Engineer: How does a binder cover a helical surface that is greasy at one end and crowded with charges at the other? That is the problem this site on a metal-dependent hydrolase from Pseudomonadota poses for a 68-residue minibinder.

The target is: MESPDDISILPDVLMPLLEQFYRDSAQDRLFARIRHWQRRTGLQATSARVRSFQSRWVSCDANNTLEFHPRVMELSASVQDYVIVRELCHTVEKNHTKAFWGLVASHMPHWQRYHQVLERAVFGDLV

The starting binder is: MEDEEEREDREELKRGLRERIEGFDLIFKIVDAWEKKHGELVKPLADIIRKRANEFKRLFERHLKELE

Predicted starting complex, target first:
């Protein structure tokens, strides 16, 4: 910030600040819901963080670190919870087997309707 | 059913959202003053900033309502 009357200084300050507000809100909301579901399911991630992916909402790595795109918070509360429960189930069932979906269903019996919403929300043209 | 730890998490989320929502009033004042100072040269950028800020404010307001 060195030029007097530089017309770009305010966008260079405000836009990063707006993005920070967004990311901080996403982190706060997701971490609270992850704590909630860890208590209810008994499933534990090693850690969780917010990360901007190019083409997906979430991941669970081999060390059980959960990563969430900040835009997950734009989904409805129920779909956010489904994403969290599903990724917590991946801490113990890595493959999409009958056992995995049975585990998901045991914690969230109506999971199929949230799964449909998430698939529709995957990146395509929004007419 | 909500236990005490969950209630504390919810109240902290609400507090943070209220603070962020109130912060947008300051952001809009800053953008308005900047546009007043520089005029038409910056109007397109000011409009973009207002649009982005309104989008985030609306999202935070929705989230706050969901927690109330």
């Amino acid at each position: 910030m060195e030029s007097p009357d530089d017309i770009s200084i305010l966008p260079d300050v405000l836009m990063p600040l707006l993005e920070q507000f967004y990311r901080d809100s996403a982190q706060d909301r997701l971490f609270a819901r992850i704590r909630h579901w860890q208590r209810r399911t008994g499933l534990q991630a090693t850690s969780a963080r917010v990360r901007s992916f190019q083409s997906r909402w979430v991941s669970c790595d081999a060390n059980n670190t959960l990563e969430f795109h900040p835009r997950v918070m734009e989904l409805s509360a129920s779909v956010q919870d489904y994403v969290i429960v599903r990724e917590l189930c991946h801490t113990v069932e890595k493959n999409h087997t009958k056992a995995f979906w049975g585990l998901v269903a045991s914690h969230m019996p109506h999971w199929q309707r949230y799964h449909q919403v998430l698939e529709r929300a995957v990146f395509g043209d929004l007419v | 059913m909500e236990d005490e730890e969950e209630r504390e998490d919810r109240e902290e989320l609400k507090r943070g959202l209220r603070e962020r929502i109130e912060g947008f009033d300051l952001i809009f004042k800053i953008v308005d003053a900047w546009e007043k100072k520089h005029g038409e040269l910056v109007k397109p950028l000011a409009d973009i900033i207002r649009k982005r800020a309104n989008e985030f404010k609306r999202l935070f307001e929705r989230h706050l309502k969901e927690l109330e």

Analyst: It lays two helices along the site. All structures and outcomes here are computed predictions, not measurements.

Engineer: Would Glu6Asp be a step backward for this binder?

Analyst: No, a large predicted step forward, and it becomes the running best. Either acid, on the binder's first helix, hydrogen-bonds to target His36 and forms a salt bridge with target Arg39. The shorter one may seat the helix better, since binder Asp3 now reaches that arginine and binder Leu45 meets target Pro11.

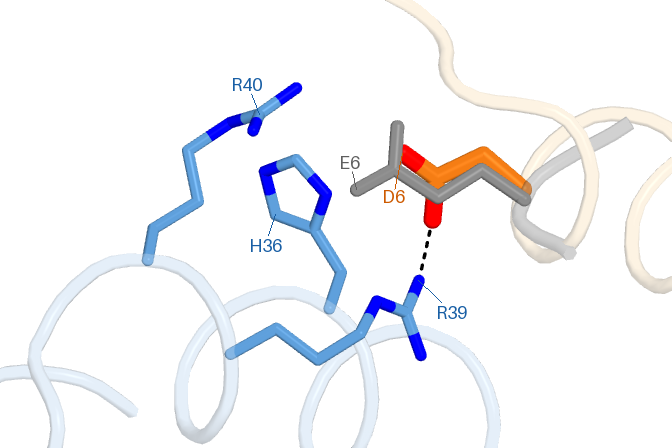
Glu6Asp, with the old side chain gray, the new one orange, and target His36, Arg39 and Arg40 blue. The close-ups each come from a single predicted structure, whose polar contacts are dashed; the text follows the consensus of the predictions, so the two can differ.

Engineer: Building on that, does Ile30Ser+Phe60Trp tend to improve or spoil binding?

Analyst: It is predicted to spoil it badly, leaving no reliable pose. Binder Ile30 covers target Leu10, while Phe60, on the binder's second helix, meets target Phe21, Tyr22 and Ser25. Lost hydrophobic cover, added bulk or both could be responsible.

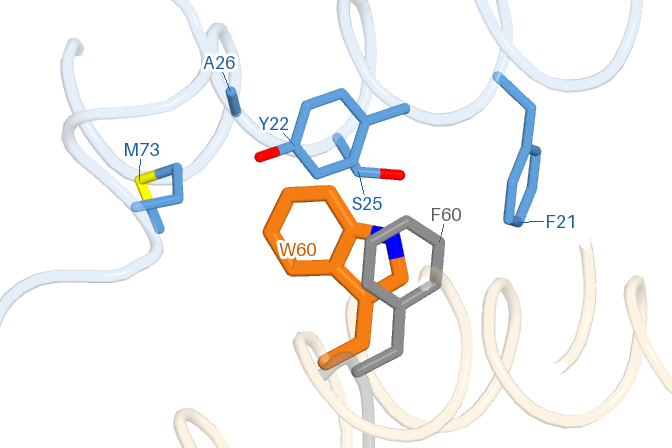
Phe60Trp beside target Phe21, Tyr22 and Ser25.

Engineer: Determine whether binding rises after His38Leu+Arg52Ile.

Analyst: No, predicted binding falls sharply, and the placement becomes uncertain. Binder His38 only grazes target Ile7, whereas binder Arg52 lies along target Met15 and Leu18 and pairs with Glu19. Isoleucine cannot keep that charge pair, though neither swap is isolated.

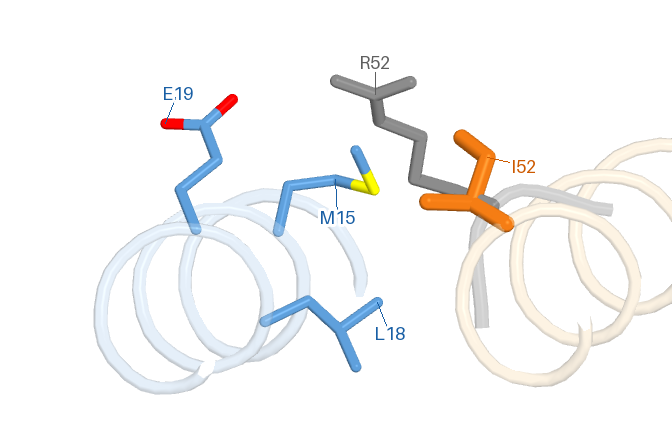
Arg52Ile beside target Met15, Leu18 and Glu19.

Engineer: State how Glu66Tyr alters the interaction.

Analyst: The modelled interaction is greatly diminished. Near the binder's C-terminus, a salt bridge to target Arg29 gives way to packing against target Ala77. Binder Phe24 and Arg52 also lose target Leu18, and binder His63 loses target Arg29, suggesting a wider disturbance.

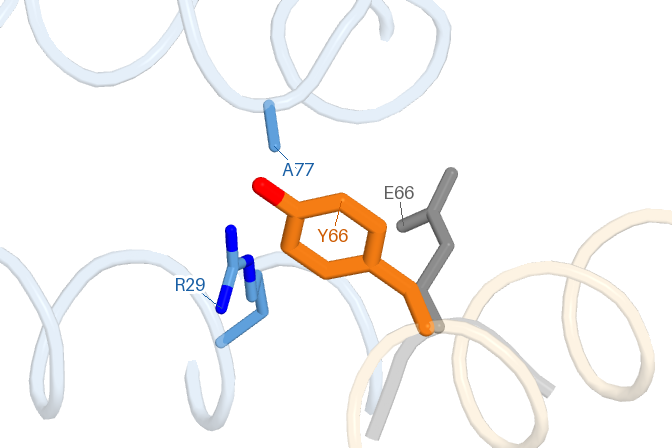
Glu66Tyr with target Arg29 and Ala77.

Engineer: Would Ile48Arg+His63Met be a step backward?

Analyst: No, a predicted step forward, and both swaps join the running best. Binder Met63 keeps histidine's packing against target Arg29 and Met73 without its backbone hydrogen bond, and binder Arg48 now brushes target Met15. Binder Arg20 gains a hydrogen bond to target Ser25, while binder Glu66 loses its salt bridge. Neither swap can take sole credit.

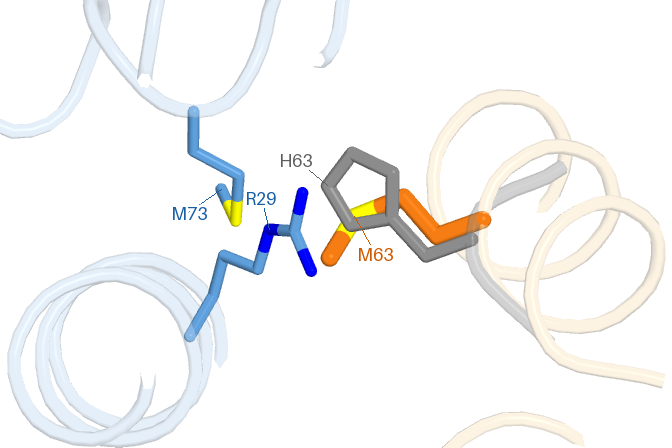
His63Met with target Arg29 and Met73.

Engineer: Does Glu5Asp+Asp6Glu+Asp9Leu+Ile49Val improve or spoil binding?

Analyst: It spoils predicted binding severely, with no dependable pose. The three binder acids pair with target Arg35 and Arg39, and binder Ile49 touches target Leu10 and Met15. This round undoes the favorable Asp6, removes a charge and shortens two side chains, so several causes are plausible.

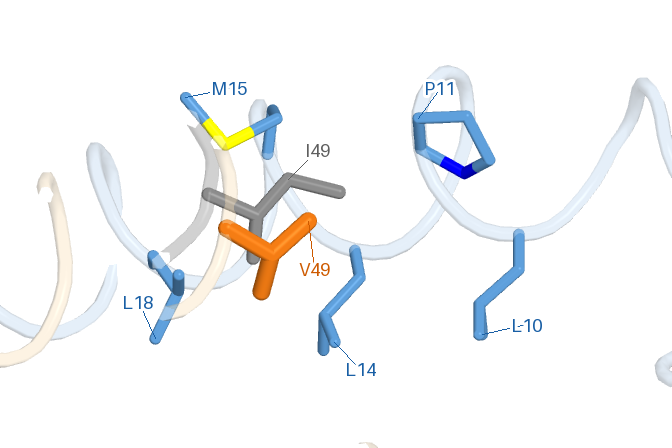
Ile49Val among target Leu10, Pro11, Leu14, Met15 and Leu18.

Engineer: Does binding rise after Asp3Asn?

Analyst: No, it is predicted to fall. In the binder's opening loop, Asp3 forms a salt bridge with target Arg39, which asparagine merely skims. The two are similar in size, so charge probably makes the difference.

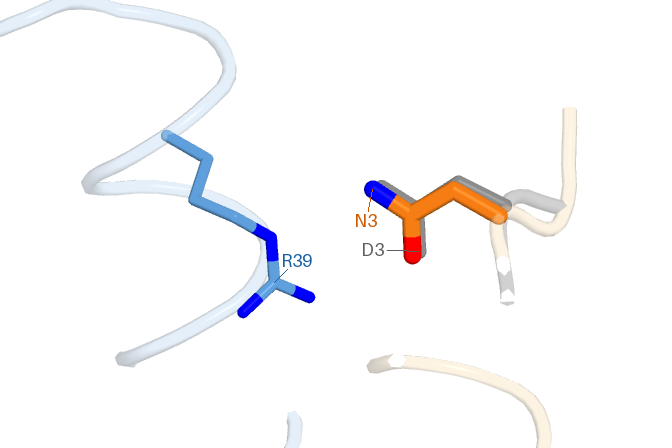
Asp3Asn next to target Arg39.

Engineer: How does Asp3Gln+His38Met alter the interaction?

Analyst: The computed interaction is much diminished. Binder Gln3 also gives up the bridge to target Arg39. Binder Met38 still rests on target Ile7, but binder Leu41 loses that contact, which may compound the missing charge.

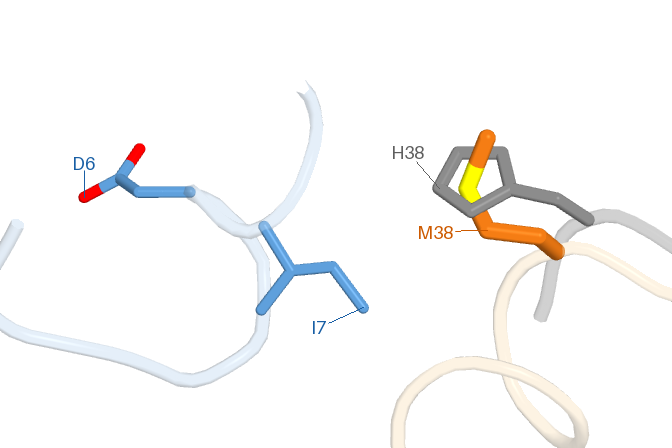
His38Met near target Asp6 and Ile7.

Engineer: Would Arg20Ser be a step backward?

Analyst: Yes, predicted binding worsens. Midway along the binder's first helix, Arg20 touches target Asp24, hydrogen-bonds to Ser25 and pairs with Asp28. Serine bonds to target Arg29 instead, and binder Asp9 switches from target Arg35 to Arg39. Arginine's reach and charge may hold the helix in register.

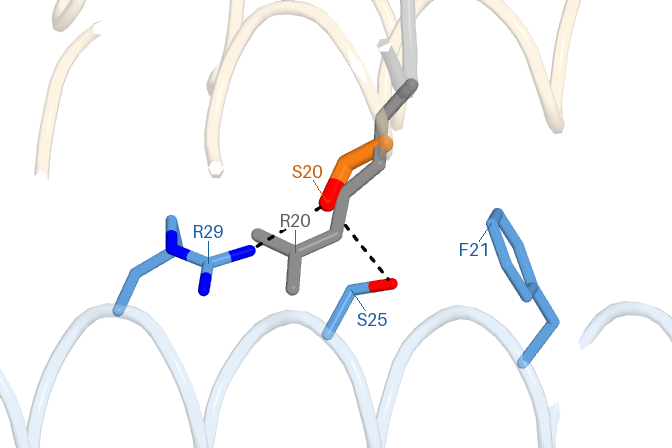
Arg20Ser with target Phe21, Ser25 and Arg29, the old binder overlaid on the new pose.

Engineer: Does Asp9Leu alone tend to improve or spoil binding?

Analyst: It is expected to spoil it badly, and no clear pose emerges. Binder Asp9 sits against target Ala32 and pairs with Arg35. Leucine offers packing but no charge, which suggests the salt bridge matters.

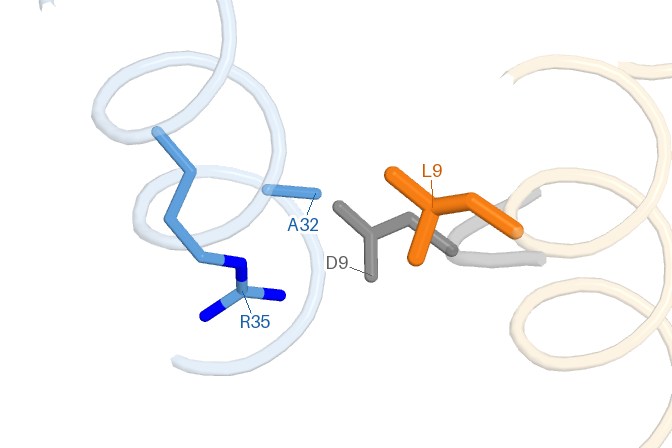
Asp9Leu with target Ala32 and Arg35, the variant overlaid on the earlier design's pose.

Engineer: Determine whether binding rises after Asp6Gly.

Analyst: No, it falls steeply in the prediction, without a trustworthy pose. Glycine has no side chain to engage target His36 and Arg39, and its flexibility may also loosen the binder's helix.

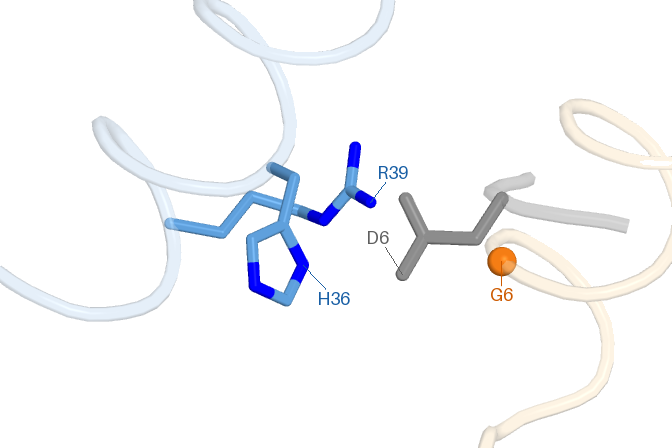
Asp6Gly beside target His36 and Arg39.

Engineer: State how Asp3Asn+Arg20Leu+Phe24Tyr+Lys37Arg alters the interaction.

Analyst: The predicted interaction is greatly diminished, its geometry unresolved. The binder loses the charges that pair with target Arg39 and Asp28, and adds a hydroxyl where its Phe24 meets target Leu18 and Phe21. Arginine could in principle keep binder Lys37's bridge to target Asp6. The lost charges are plausible causes, given the earlier single swaps.

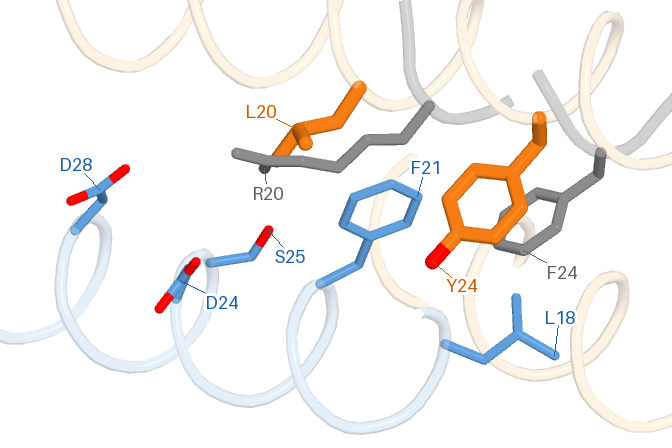
Arg20Leu+Phe24Tyr with target Leu18, Phe21, Asp24, Ser25 and Asp28.

Engineer: Would Asp6Leu+Asp9Leu set this binder back?

Analyst: Yes, modelled binding worsens greatly, with no settled placement. Two acids that engage target Arg35, His36 and Arg39 become hydrocarbons, which probably suit this polar, basic patch poorly.

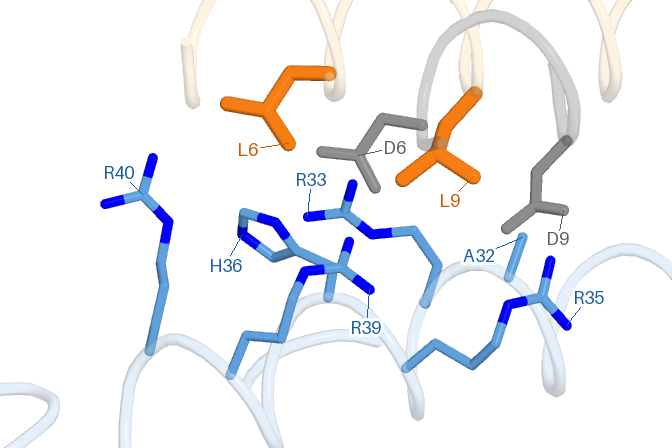
Asp6Leu+Asp9Leu with target Ala32, Arg35, His36 and Arg39.

Engineer: Does Glu5Ala tend to improve or spoil binding?

Analyst: It seems to do neither in the prediction, so the running best keeps Glu5. Alanine gives up the salt bridge and hardly reaches target Arg39, while binder Ile27 and Ile30 gain contact with target Leu14. Binder Asp3 and Asp6 may satisfy that arginine well enough.

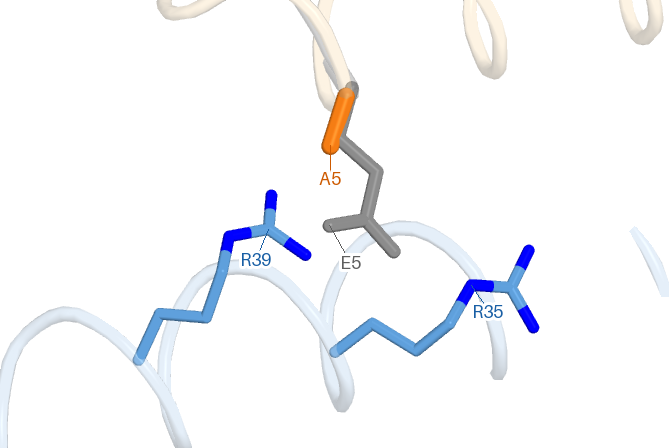
Glu5Ala near target Arg35 and Arg39.

Engineer: Does binding rise after His38Leu+Phe56Arg?

Analyst: No, computed binding falls sharply, and the pose is unreliable. Binder His38 rests on target Ile7, and binder Phe56 on target Leu18, Glu19 and Tyr22. A charge may be unwelcome in that largely hydrophobic spot, but His38Leu has now appeared in two losing pairs and could contribute.

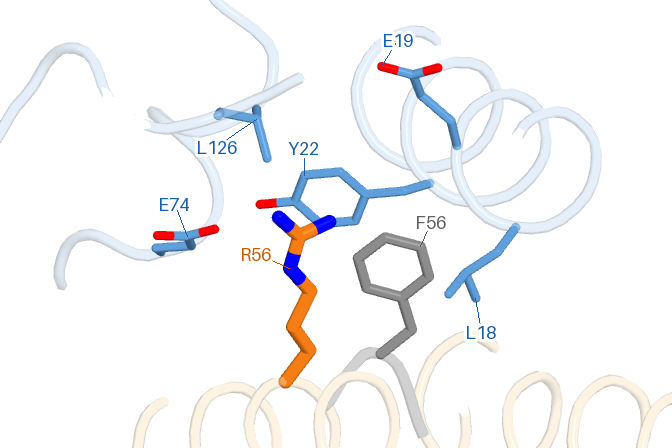
Phe56Arg with target Leu18, Glu19, Tyr22 and Glu74.

Engineer: How does Phe56Leu alter the interaction?

Analyst: The predicted interaction is enhanced, making this the running best. On the second helix, leucine keeps target Leu18 and Tyr22 and lets go of Glu19. Binder Ile27 and Ile49 both gain target Leu14, so a smaller hydrophobe may let the helices settle closer.

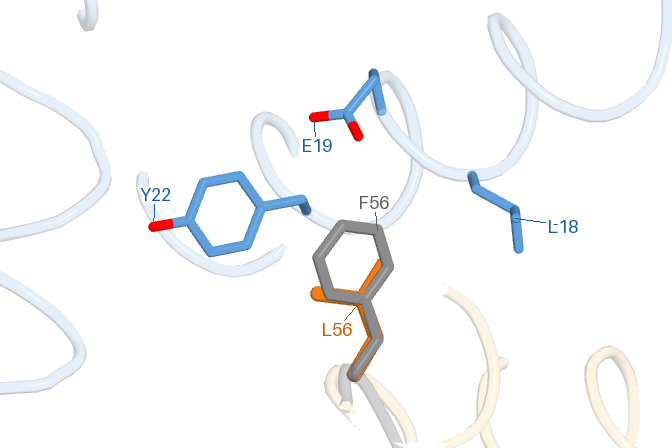
Phe56Leu with target Leu18, Glu19 and Tyr22.

Engineer: Would Phe24Ile+His38Tyr+Pro44Glu+Leu45Glu be a step backward?

Analyst: No, a predicted step forward, and all four are kept. Binder Tyr38 retains target Ile7 and adds packing and a hydrogen bond to target Asp6. Binder Ile24 keeps target Phe21 but loses Leu18, which binder Ile27 picks up along with target Leu17. Binder Glu45 touches target Pro11 as leucine does, and position 44 has no steady contact either way. The new hydrogen bond may help, but no swap is isolated.

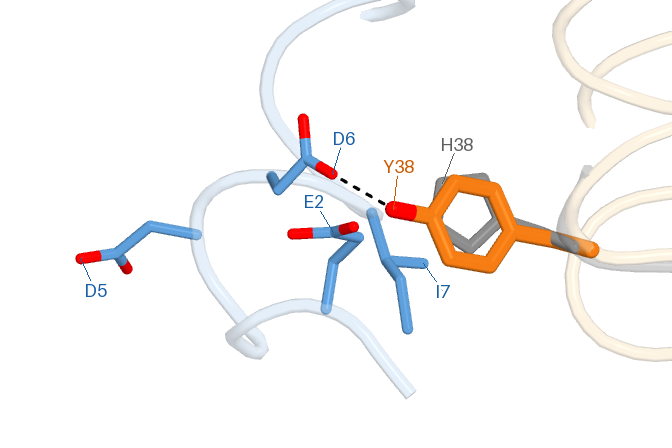
His38Tyr with target Glu2, Asp5, Asp6 and Ile7.

Engineer: Which design is best overall?

Analyst: The one carrying Glu6Asp+Phe24Ile+His38Tyr+Pro44Glu+Leu45Glu+Ile48Arg+Phe56Leu+His63Met. It is predicted to bind far better than the start, with a confidently modelled interface.

Its sequence is: MEDEEDREDREELKRGLRERIEGIDLIFKIVDAWEKKYGELVKEEADRIRKRANELKRLFERMLKELE

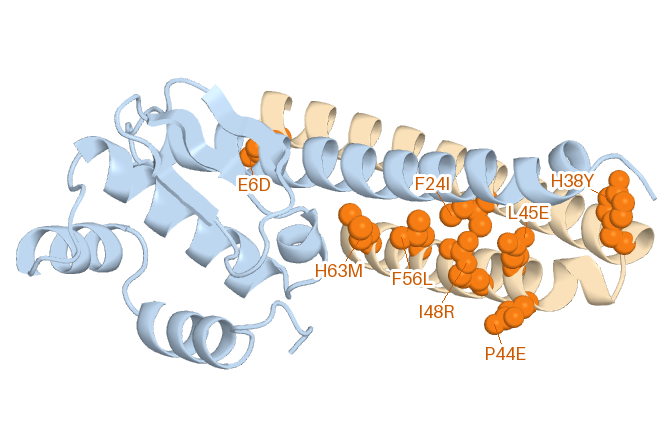
The final complex, with the target pale blue, the binder pale orange and side chains that differ from the start as orange spheres.

Engineer: What does this target want from a binder?

Analyst: The predictions favor aspartates at binder positions 3, 6 and 9, facing target Arg35, His36 and Arg39. Length matters at 6, where aspartate far outperforms glutamate, while the acid at 5 looks dispensable. They also favor binder Arg20 reaching target Ser25 and Asp28.

Along the greasy stretch, from target Ile7 to Tyr22, the favored binder presents Ile24, Ile27, Ile30, Trp34, Ile49, Leu56 and Phe60. Its Tyr38, Arg52 and Met63 serve the edges, where packing meets polar groups. Among these, only leucine over phenylalanine at 56 is supported by a single swap.

The predictions argue against removing the binder's charges at 3, 6, 9 or 20, and against tyrosine at 66. Binder Ser30, Leu38, Ile52, Arg56 and Trp60 also warrant caution, though each fares badly only in combination and is never seen alone.